Researcher: The target is a DUF86 domain-containing protein from Lentisphaerota: MNRDLDRIDHMLLSIEKILTITAVPYDEFMKSFEKQDAASLNFAILGEAAGRLSDEFRAGHPEIPWSSMIGMRNVLIHDYIKTDYRFIWEAAKKNLPSLKTELLKIRKSLS

The starting binder is a nanobody, numbered sequentially rather than by an antibody scheme: QVQLVESGGGVVQAGGSLRLSCAASGSIPNIYLMAWYRQAPGNVRRLVAAIMVDFDPANYEDSVRGRFTISRDNAENTVSLQMNSLKPEDTAIYYCNVRKLGPNPSEDEDSWGQGTQVTVSS

This is the structural model for those sequences.
């Protein structure tokens, strides 16, 4: 089994969950601790999967913001940055659609 | 090592504005977070604003939201803090911070500037 392909599939699944969770009005997201926690967990899963890819794999795909994606997990696990739910919402809306597109291209190239 | 050079602090009257700037140099790869913290006398250092290098939204302490704007210039590895409508309670030493991703999560590195004094007189 290709471990890199497996990790790309985990990343895509987590992105789909975040996009689904944030497919509600902003005010509804900001009032729902359940949606907030679910989106945060899936961002952490996304960063974990990205971090488990090989250094060689990540170097081969510089179009992906690897350090920020992996670092997002570290930010979310520590409470050093006060509740980031606006941050999480905007990252989901502004950054994840293009990230999904690029990851789908990478996945196709591995098949 | 990341080296941080801060500028822009000073003394200003309430209602005034200041712009802080911080340029990062040295071992730049894998910086993922840039931030400003502040420490008032007798208090702990607290986050003011943070921005990720490749994600767009910024995070702000509630008391500065709408008055302060953090921005970054990735080509120059610079983070700035525009501080408007300053109040006496904004008086503090302001510190630039960057966080760099390590090989393992426990090996992430924080780098700190030496601090710049902001004093808001009423």
């Amino acid at each position: 089994m290709n471990r890199d392909l497996d990790r790309i599939d985990h990343m895509l699944l987590s992105i789909e969950k975040i996009l689904t969770i944030t497919a509600v009005p902003y005010d509804e997201f900001m009032k729902s601790f359940e949606k907030q926690d679910a989106a945060s967990l899936n961002f952490a899963i996304l960063g974990e999967a990205a971090g488990r890819l090989s250094d060689e794999f990540r170097a081969g795909h510089p179009e992906i913001p690897w350090s920020s994606m992996i670092g997002m997990r570290n930010v979310l696990i520590h409470d050093y940055i006060k509740t980031d739910y606006r941050f999480i919402w905007e990252a989901a809306k502004k950054n994840l659609p293009s990230l999904k597109t690029e990851l789908l291209k990478i996945r196709k190239s591995l098949s | 090592q990341v080296q941080l050079v801060e500028s822009g602090g000073g003394v200003v009257q309430a209602g005034g504005s200041l712009r802080l700037s911080c340029a990062a140099s040295g071992s730049i790869p894998n910086i993922y977070l840039m931030a400003w913290y502040r420490q008032a006398p007798g208090n702990v250092r607290r986050l003011v604003a943070a921005i990720m290098v490749d994600f767009d939204p910024a995070n702000y302490e509630d008391s500065v939201r709408g008055r302060f704007t953090i921005s970054r210039d990735n080509a120059e590895n610079t983070v700035s803090l525009q501080m408007n409508s300053l109040k006496p309670e904004d008086t503090a030493i302001y510190y630039c911070n960057v966080r760099k991703l390590g090989p393992n999560p426990s090996e992430d590195e924080d780098s700190w500037g030496q601090g710049t004094q902001v004093t808001v007189s009423s």

Where does it sit?

Modeller: On a mostly helical surface. Its CDR2 residues Met52, Phe55 and Pro57 cover a hydrophobic patch around target Met69, Met72 and Phe87, while CDR1 and CDR3 meet the stretch from target Ser67 to Asn74. All structures and outcomes here are predictions, with no measurements behind them.

Researcher: Is arginine in place of binder Ser106 an upgrade or a downgrade?

Modeller: A predicted upgrade. The CDR3 serine has no steady contact, whereas arginine forms a salt bridge with target Glu48 and lies against Arg73. That apparently outweighs repulsion from target Arg52 and Arg73. This variant becomes the incumbent, the design that further swaps build on.

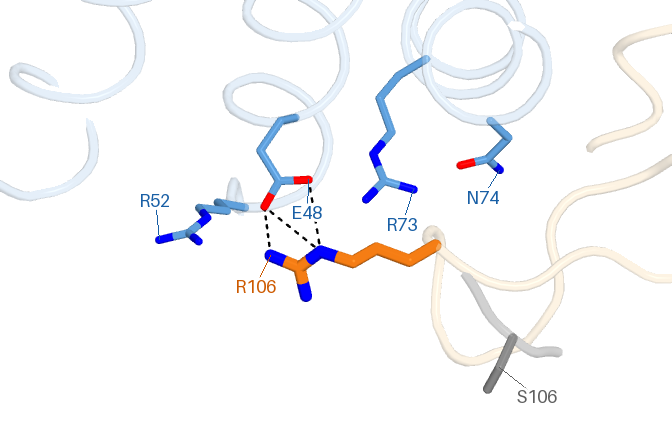
Arginine (orange) in place of Ser106 (gray), with target Glu48, Arg52 and Arg73 in blue. Each close-up shows one of several predicted models, with close polar atoms joined by dashes; only those that persist from model to model count as bonds in the text.

Researcher: With proline in place of Tyr32, isoleucine in place of Val53 and serine in place of Asp108, would binding suffer?

Modeller: Yes, severely, by prediction. No reliable pose emerges. Losing the tyrosine's packing against target Ser67 and Gly71, or the aspartate's hydrogen bonds to Asn74 and Tyr80, could contribute.

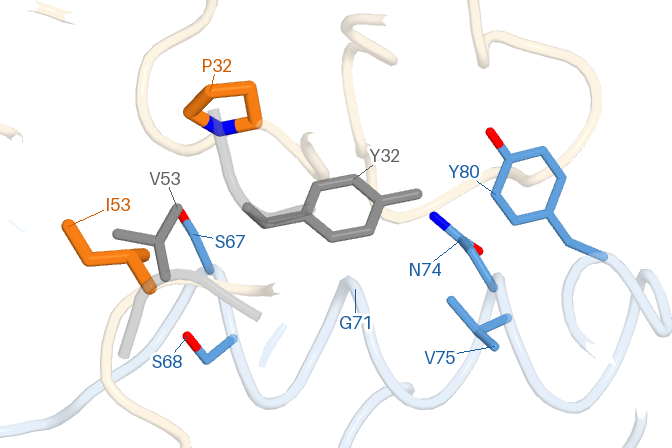
Proline in place of Tyr32 and isoleucine in place of Val53, with target Ser67, Ser68 and Gly71.

Researcher: Does a variant with lysine in place of Arg99, leucine in place of Pro105 and serine in place of Arg106 bind more tightly?

Modeller: Yes, it is predicted to, and it becomes the incumbent. Leucine adds packing against target Gly51 and Ile70 and keeps the backbone hydrogen bond to Asn74. Lysine still touches target Tyr80, and serine gives up the salt bridge but makes a backbone bond to His78. The new nonpolar contact plausibly helps, though no swap is isolated.

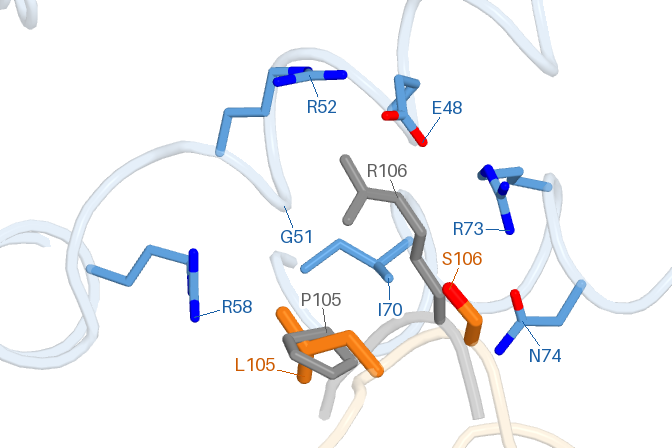
Leucine in place of Pro105 and serine in place of Arg106, with target Glu48, Gly51 and Ile70.

Researcher: Verdict on arginine in place of Leu33 and tyrosine in place of Leu101?

Modeller: Strongly detrimental, as modelled. Position 33 still grazes target Val75, and 101 still meets Ser67 and Ile70. Elsewhere, binder Asn30 loses its hydrogen bond to target Ser67 and framework Arg65 its salt bridge to target Asp84, so the larger side chains may shift the fit.

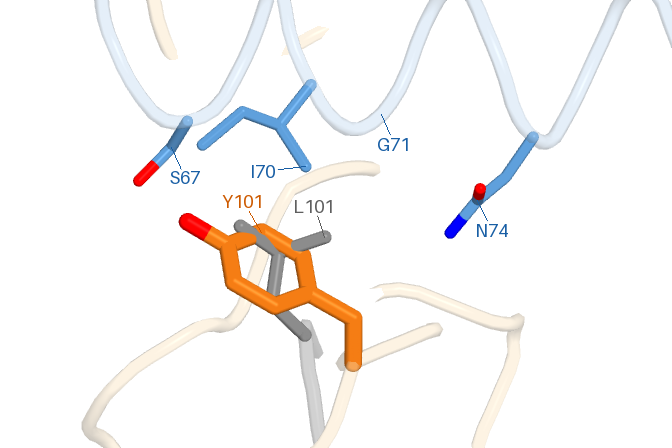
Tyrosine in place of Leu101, with target Ser67 and Ile70.

Researcher: Is asparagine in place of Asp56 a step up or down?

Modeller: Neither; the prediction is a sideways move. This CDR2 position stops packing against target Lys94 but keeps its backbone bond to Asn95, suggesting its charge is dispensable. The incumbent stays.

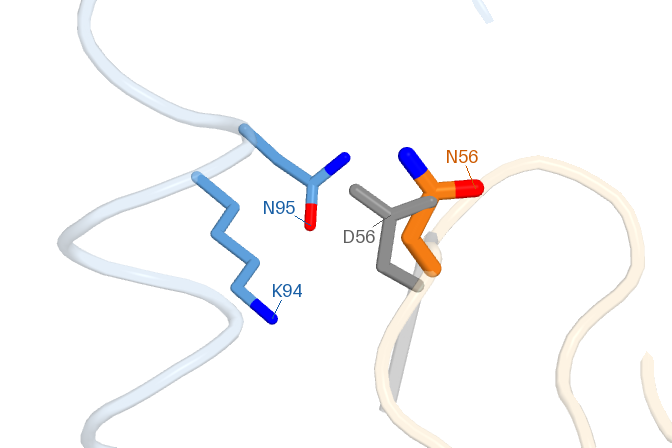
Asparagine in place of Asp56, with target Lys94 and Asn95.

Researcher: Would threonine in place of Phe55 and phenylalanine in place of Leu105 hurt binding?

Modeller: Yes, predicted binding suffers greatly, and the binder cannot be placed with confidence. Its Phe55 spans target Pro65, Ser68, Met69, Met72 and Asn95, which a small polar threonine probably cannot cover. The bulkier residue at 105 may also matter.

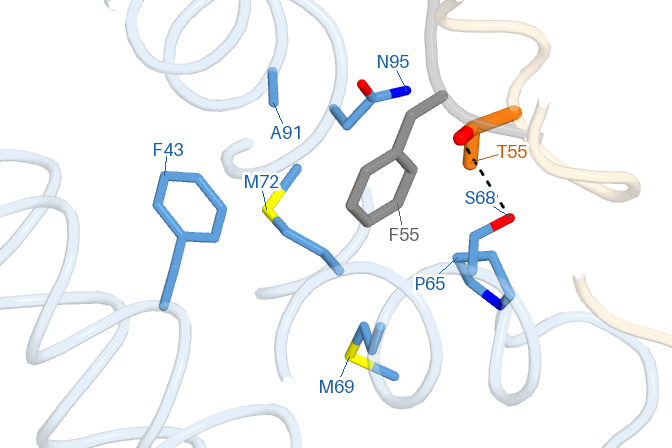
Threonine in place of Phe55, with target Pro65, Met69 and Met72.

Researcher: Is binding tighter with serine in place of both Asn30 and Tyr32, and glutamate in place of Lys99?

Modeller: No, it is expected to be far weaker, with no dependable pose. The swaps shorten two CDR1 side chains that meet target Ser67 and reverse a charge beside target Tyr80, but their effects cannot be separated.

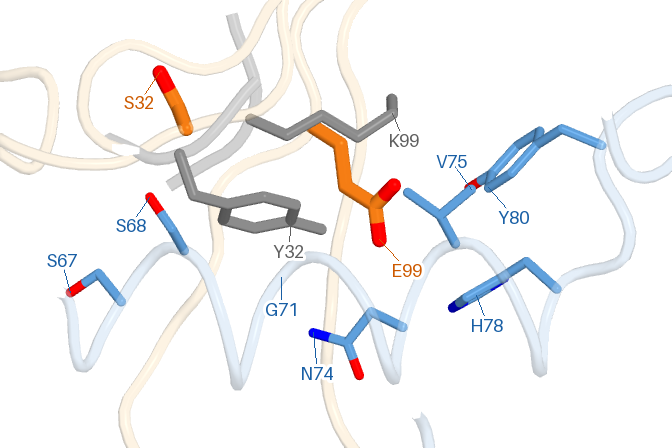
Serine in place of Tyr32 and glutamate in place of Lys99, with target Ser67, Gly71 and Tyr80.

Researcher: Verdict on phenylalanine in place of Asn30 and valine in place of Asp108?

Modeller: Very detrimental, by prediction. Phenylalanine only brushes target Ser67, and valine rests against Asn74, His78 and Tyr80. Neither side chain can make its predecessor's hydrogen bonds, a likely cost on this polar surface.

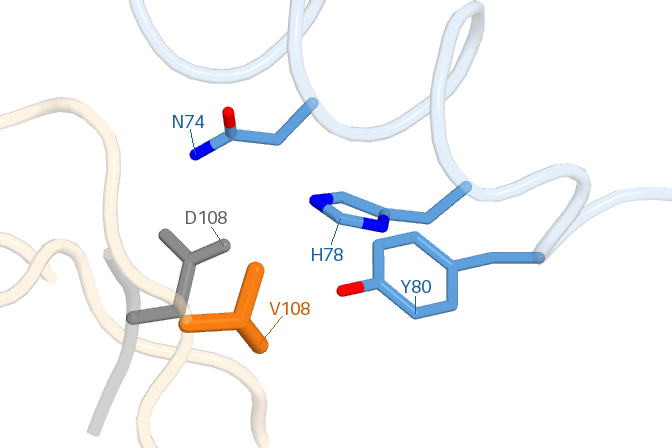
Valine in place of Asp108, with target Asn74, His78 and Tyr80.

Researcher: Isoleucine in place of Leu33: upgrade or downgrade?

Modeller: A large computed downgrade. Leucine grazes target Val75, and isoleucine grazes Val75 and Ile81. These contacts do not explain the drop.

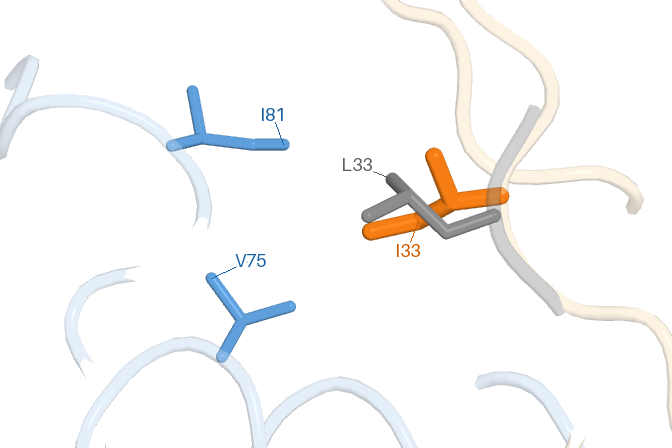
Isoleucine in place of Leu33, with target Val75 and Ile81.

Researcher: Would binding suffer with tyrosine in place of Asn59 and threonine in place of Asp108?

Modeller: No, it is predicted to hold steady. Tyrosine adds target Asp84 to the contacts with Ile81 and Phe87, while threonine keeps a hydrogen bond to target Asn74 but loses Tyr80. Gains and losses may cancel, and the incumbent stays.

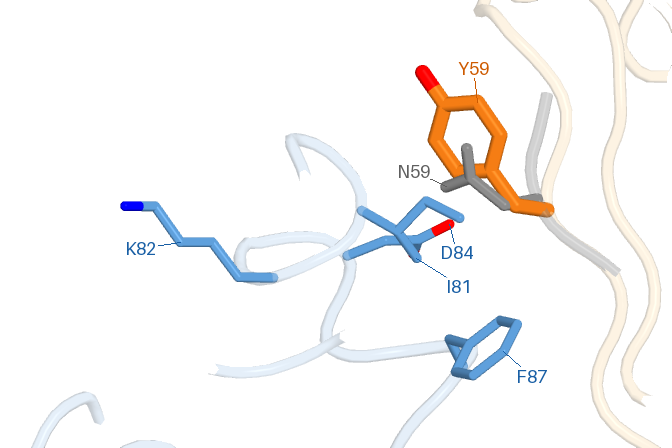
Tyrosine in place of Asn59, with target Ile81, Asp84 and Phe87.

Researcher: Does valine in place of Tyr32 tighten binding?

Modeller: No, modelled binding is much weaker. Valine reaches target Gly71 but not Ser67, and binder Met52 loses its packing against target Ser68. Glycine leaves a flat spot on a helix, which a broad ring probably covers better than a short branched side chain.

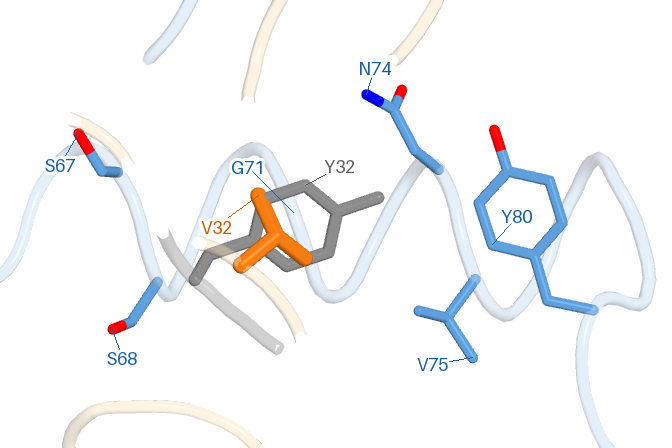
Valine in place of Tyr32, with target Ser67 and Gly71.

Researcher: Verdict on phenylalanine in place of Tyr32, lysine in place of Phe55 and serine in place of Asp108?

Modeller: Highly detrimental in the prediction, with no trustworthy pose. A charged lysine would suit target Met69 and Met72 poorly, though the other swaps may share the blame.

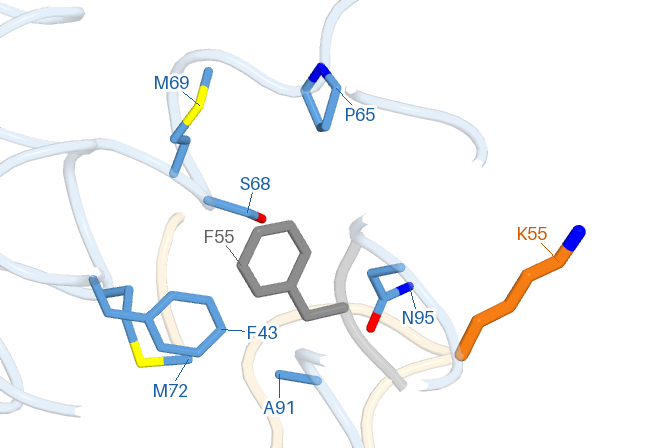
Lysine in place of Phe55, laid onto the earlier pose, with target Met69 and Met72.

Researcher: Is isoleucine in place of Tyr32, with glycine in place of Asp108, an upgrade or a downgrade?

Modeller: A steep predicted downgrade. Isoleucine retains contact with target Ser67 and Gly71, but glycine loses the hydrogen bonds to Asn74 and Tyr80 and may loosen CDR3. The missing ring could matter too.

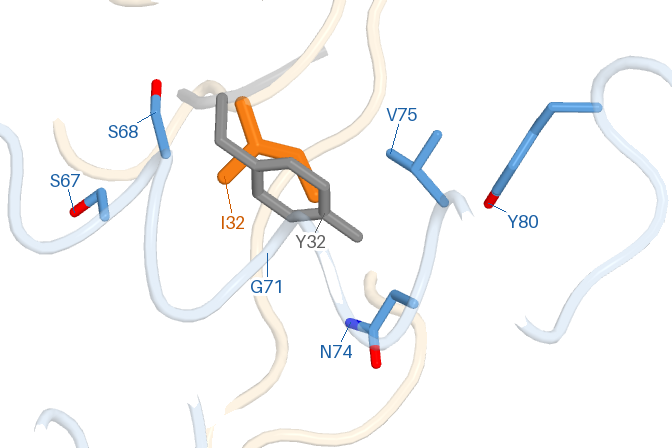
Isoleucine in place of Tyr32, with target Ser67 and Gly71.

Researcher: Would binding suffer with methionine in place of Phe55, lysine in place of Pro57 and isoleucine in place of Leu101?

Modeller: Yes, badly, as computed. Lysine gains a salt bridge to target Glu90 and isoleucine keeps Ser67 and Ile70, but methionine loses target Pro65, Met69, Met72 and Asn95. The charge pair seemingly cannot repay the lost packing.

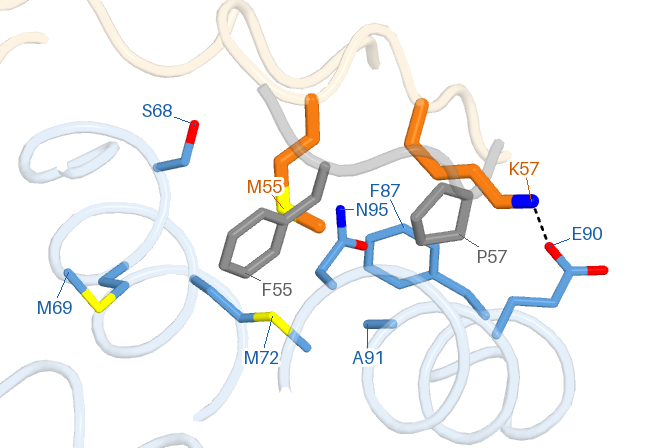
Methionine in place of Phe55 and lysine in place of Pro57, with target Met72, Phe87 and Glu90.

Researcher: Is binding tighter with glutamate in place of Leu101, lysine in place of Leu105 and tyrosine in place of Asp108?

Modeller: No, it is predicted to be weaker. Glutamate adds a hydrogen bond to target Ser67, and lysine pairs with target Asp55, though close to the positive Arg58. Tyrosine loses the hydrogen bonds to target Asn74 and Tyr80. That loss, or two charges against the target's nonpolar Ile70, may outweigh the gains.

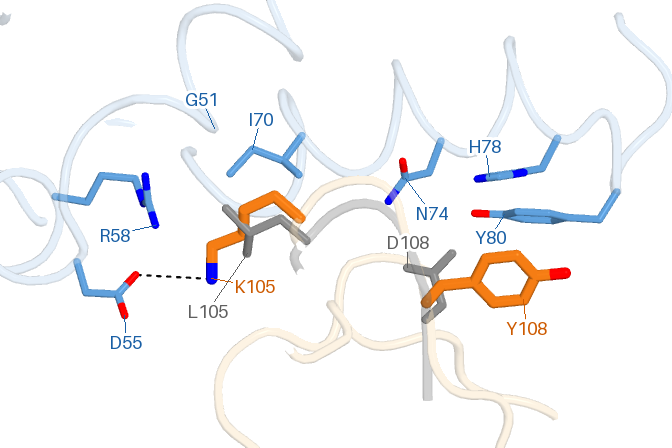
Lysine in place of Leu105 and tyrosine in place of Asp108, with target Asp55, Arg58 and Tyr80.

Researcher: Verdict on glutamine in place of Met52 and tyrosine in place of Leu105?

Modeller: Sharply detrimental, as modelled. Tyrosine adds hydrogen bonds to target Asp55 and Arg58, but glutamine loses target Ser68 and Met72, keeping only Phe87. An amide probably suits that greasy patch poorly, though neither swap appears alone.

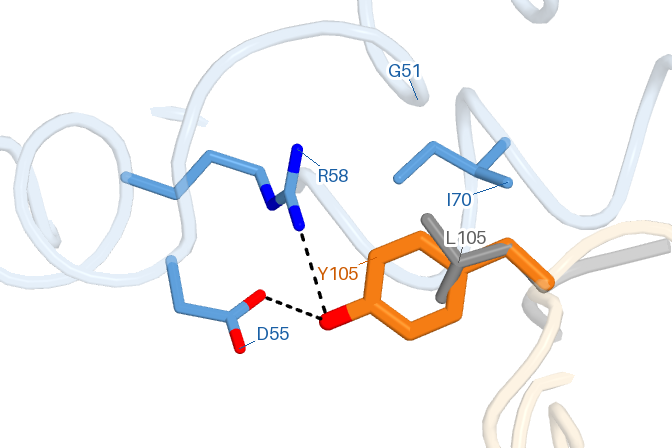
Tyrosine in place of Leu105, with target Asp55, Arg58 and Ile70.

Researcher: Phenylalanine in place of Tyr32 with arginine in place of Ser106: upgrade or downgrade?

Modeller: A predicted upgrade, and the new incumbent. The ring leaves target Ser67, keeps Gly71 and gains Val75 and Tyr80. Arginine restores the salt bridge to target Glu48 while retaining the backbone bond to His78. Arginine helps alone in the starting design, so phenylalanine's share is uncertain.

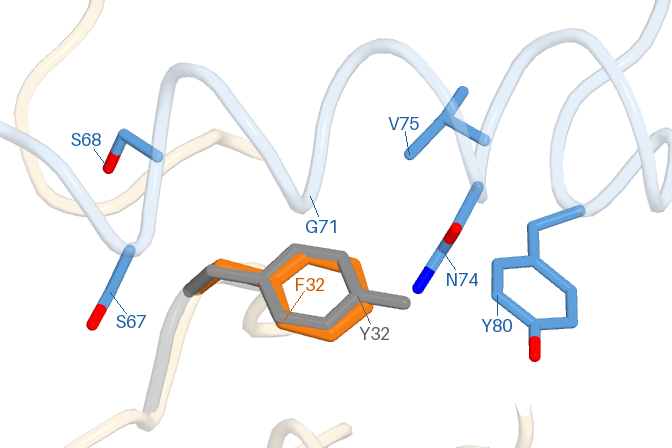
Phenylalanine in place of Tyr32, with target Gly71, Val75 and Tyr80.

Researcher: Would binding suffer with glutamate in place of Pro57, valine in place of Asn59 and threonine in place of Arg106?

Modeller: No, it is expected to hold steady. Threonine loses the bridge to target Glu48, and valine touches Asp84 without the former hydrogen bond. Glutamate may compensate by pairing with target Lys94, despite nearby Glu90. The incumbent stays.

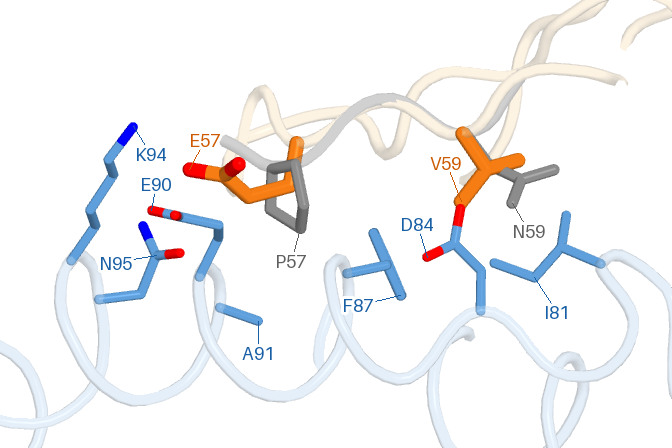
Glutamate in place of Pro57 and valine in place of Asn59, with target Asp84, Glu90 and Lys94.

Researcher: Is binding tighter with tryptophan in place of Phe55, proline in place of Asp56 and threonine in place of Asp108?

Modeller: No, computed binding is weaker. Tryptophan additionally reaches target Phe43, Pro65 and Leu96, and threonine keeps both hydrogen bonds. Proline, however, loses the bonds to target Asn95 and the contact with Lys94, which may cost more than the larger ring gains.

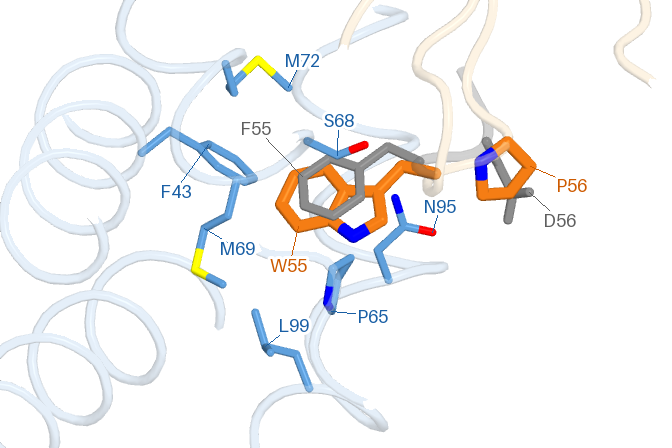
Tryptophan in place of Phe55 and proline in place of Asp56, with target Phe43, Pro65 and Asn95.

Researcher: Which design comes out best overall?

Modeller: The one carrying Phe32, Lys99, Leu105 and Arg106, with a confidently modelled interface and far better predicted binding than the start: QVQLVESGGGVVQAGGSLRLSCAASGSIPNIFLMAWYRQAPGNVRRLVAAIMVDFDPANYEDSVRGRFTISRDNAENTVSLQMNSLKPEDTAIYYCNVKKLGPNLREDEDSWGQGTQVTVSS

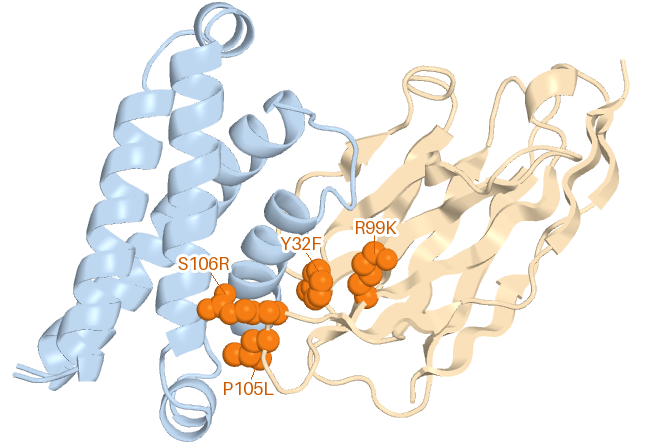
The final complex, with the target pale blue, the binder pale orange and the side chains that differ from the start as orange spheres.

Researcher: What does this target want from a binder?

Modeller: The predictions favor a nonpolar core: binder Met52 and Phe55 against the patch around target Met72, an aromatic ring at binder position 32 over target Gly71, and leucines at 101 and 105 beside target Ile70. Around it they favor polar partners: binder Asn30 for target Ser67, Asp108 for target Asn74 and Tyr80, and Arg106 for target Glu48. Binder positions 56, 57 and 59 tolerate some changes.

They disfavor valine at 32 and even the conservative isoleucine at 33. Less certainly, since those swaps come in combination, they disfavor polar or charged side chains in the core and the loss of hydrogen bonding at 108. An added salt bridge is no assurance of a gain when existing packing is given up.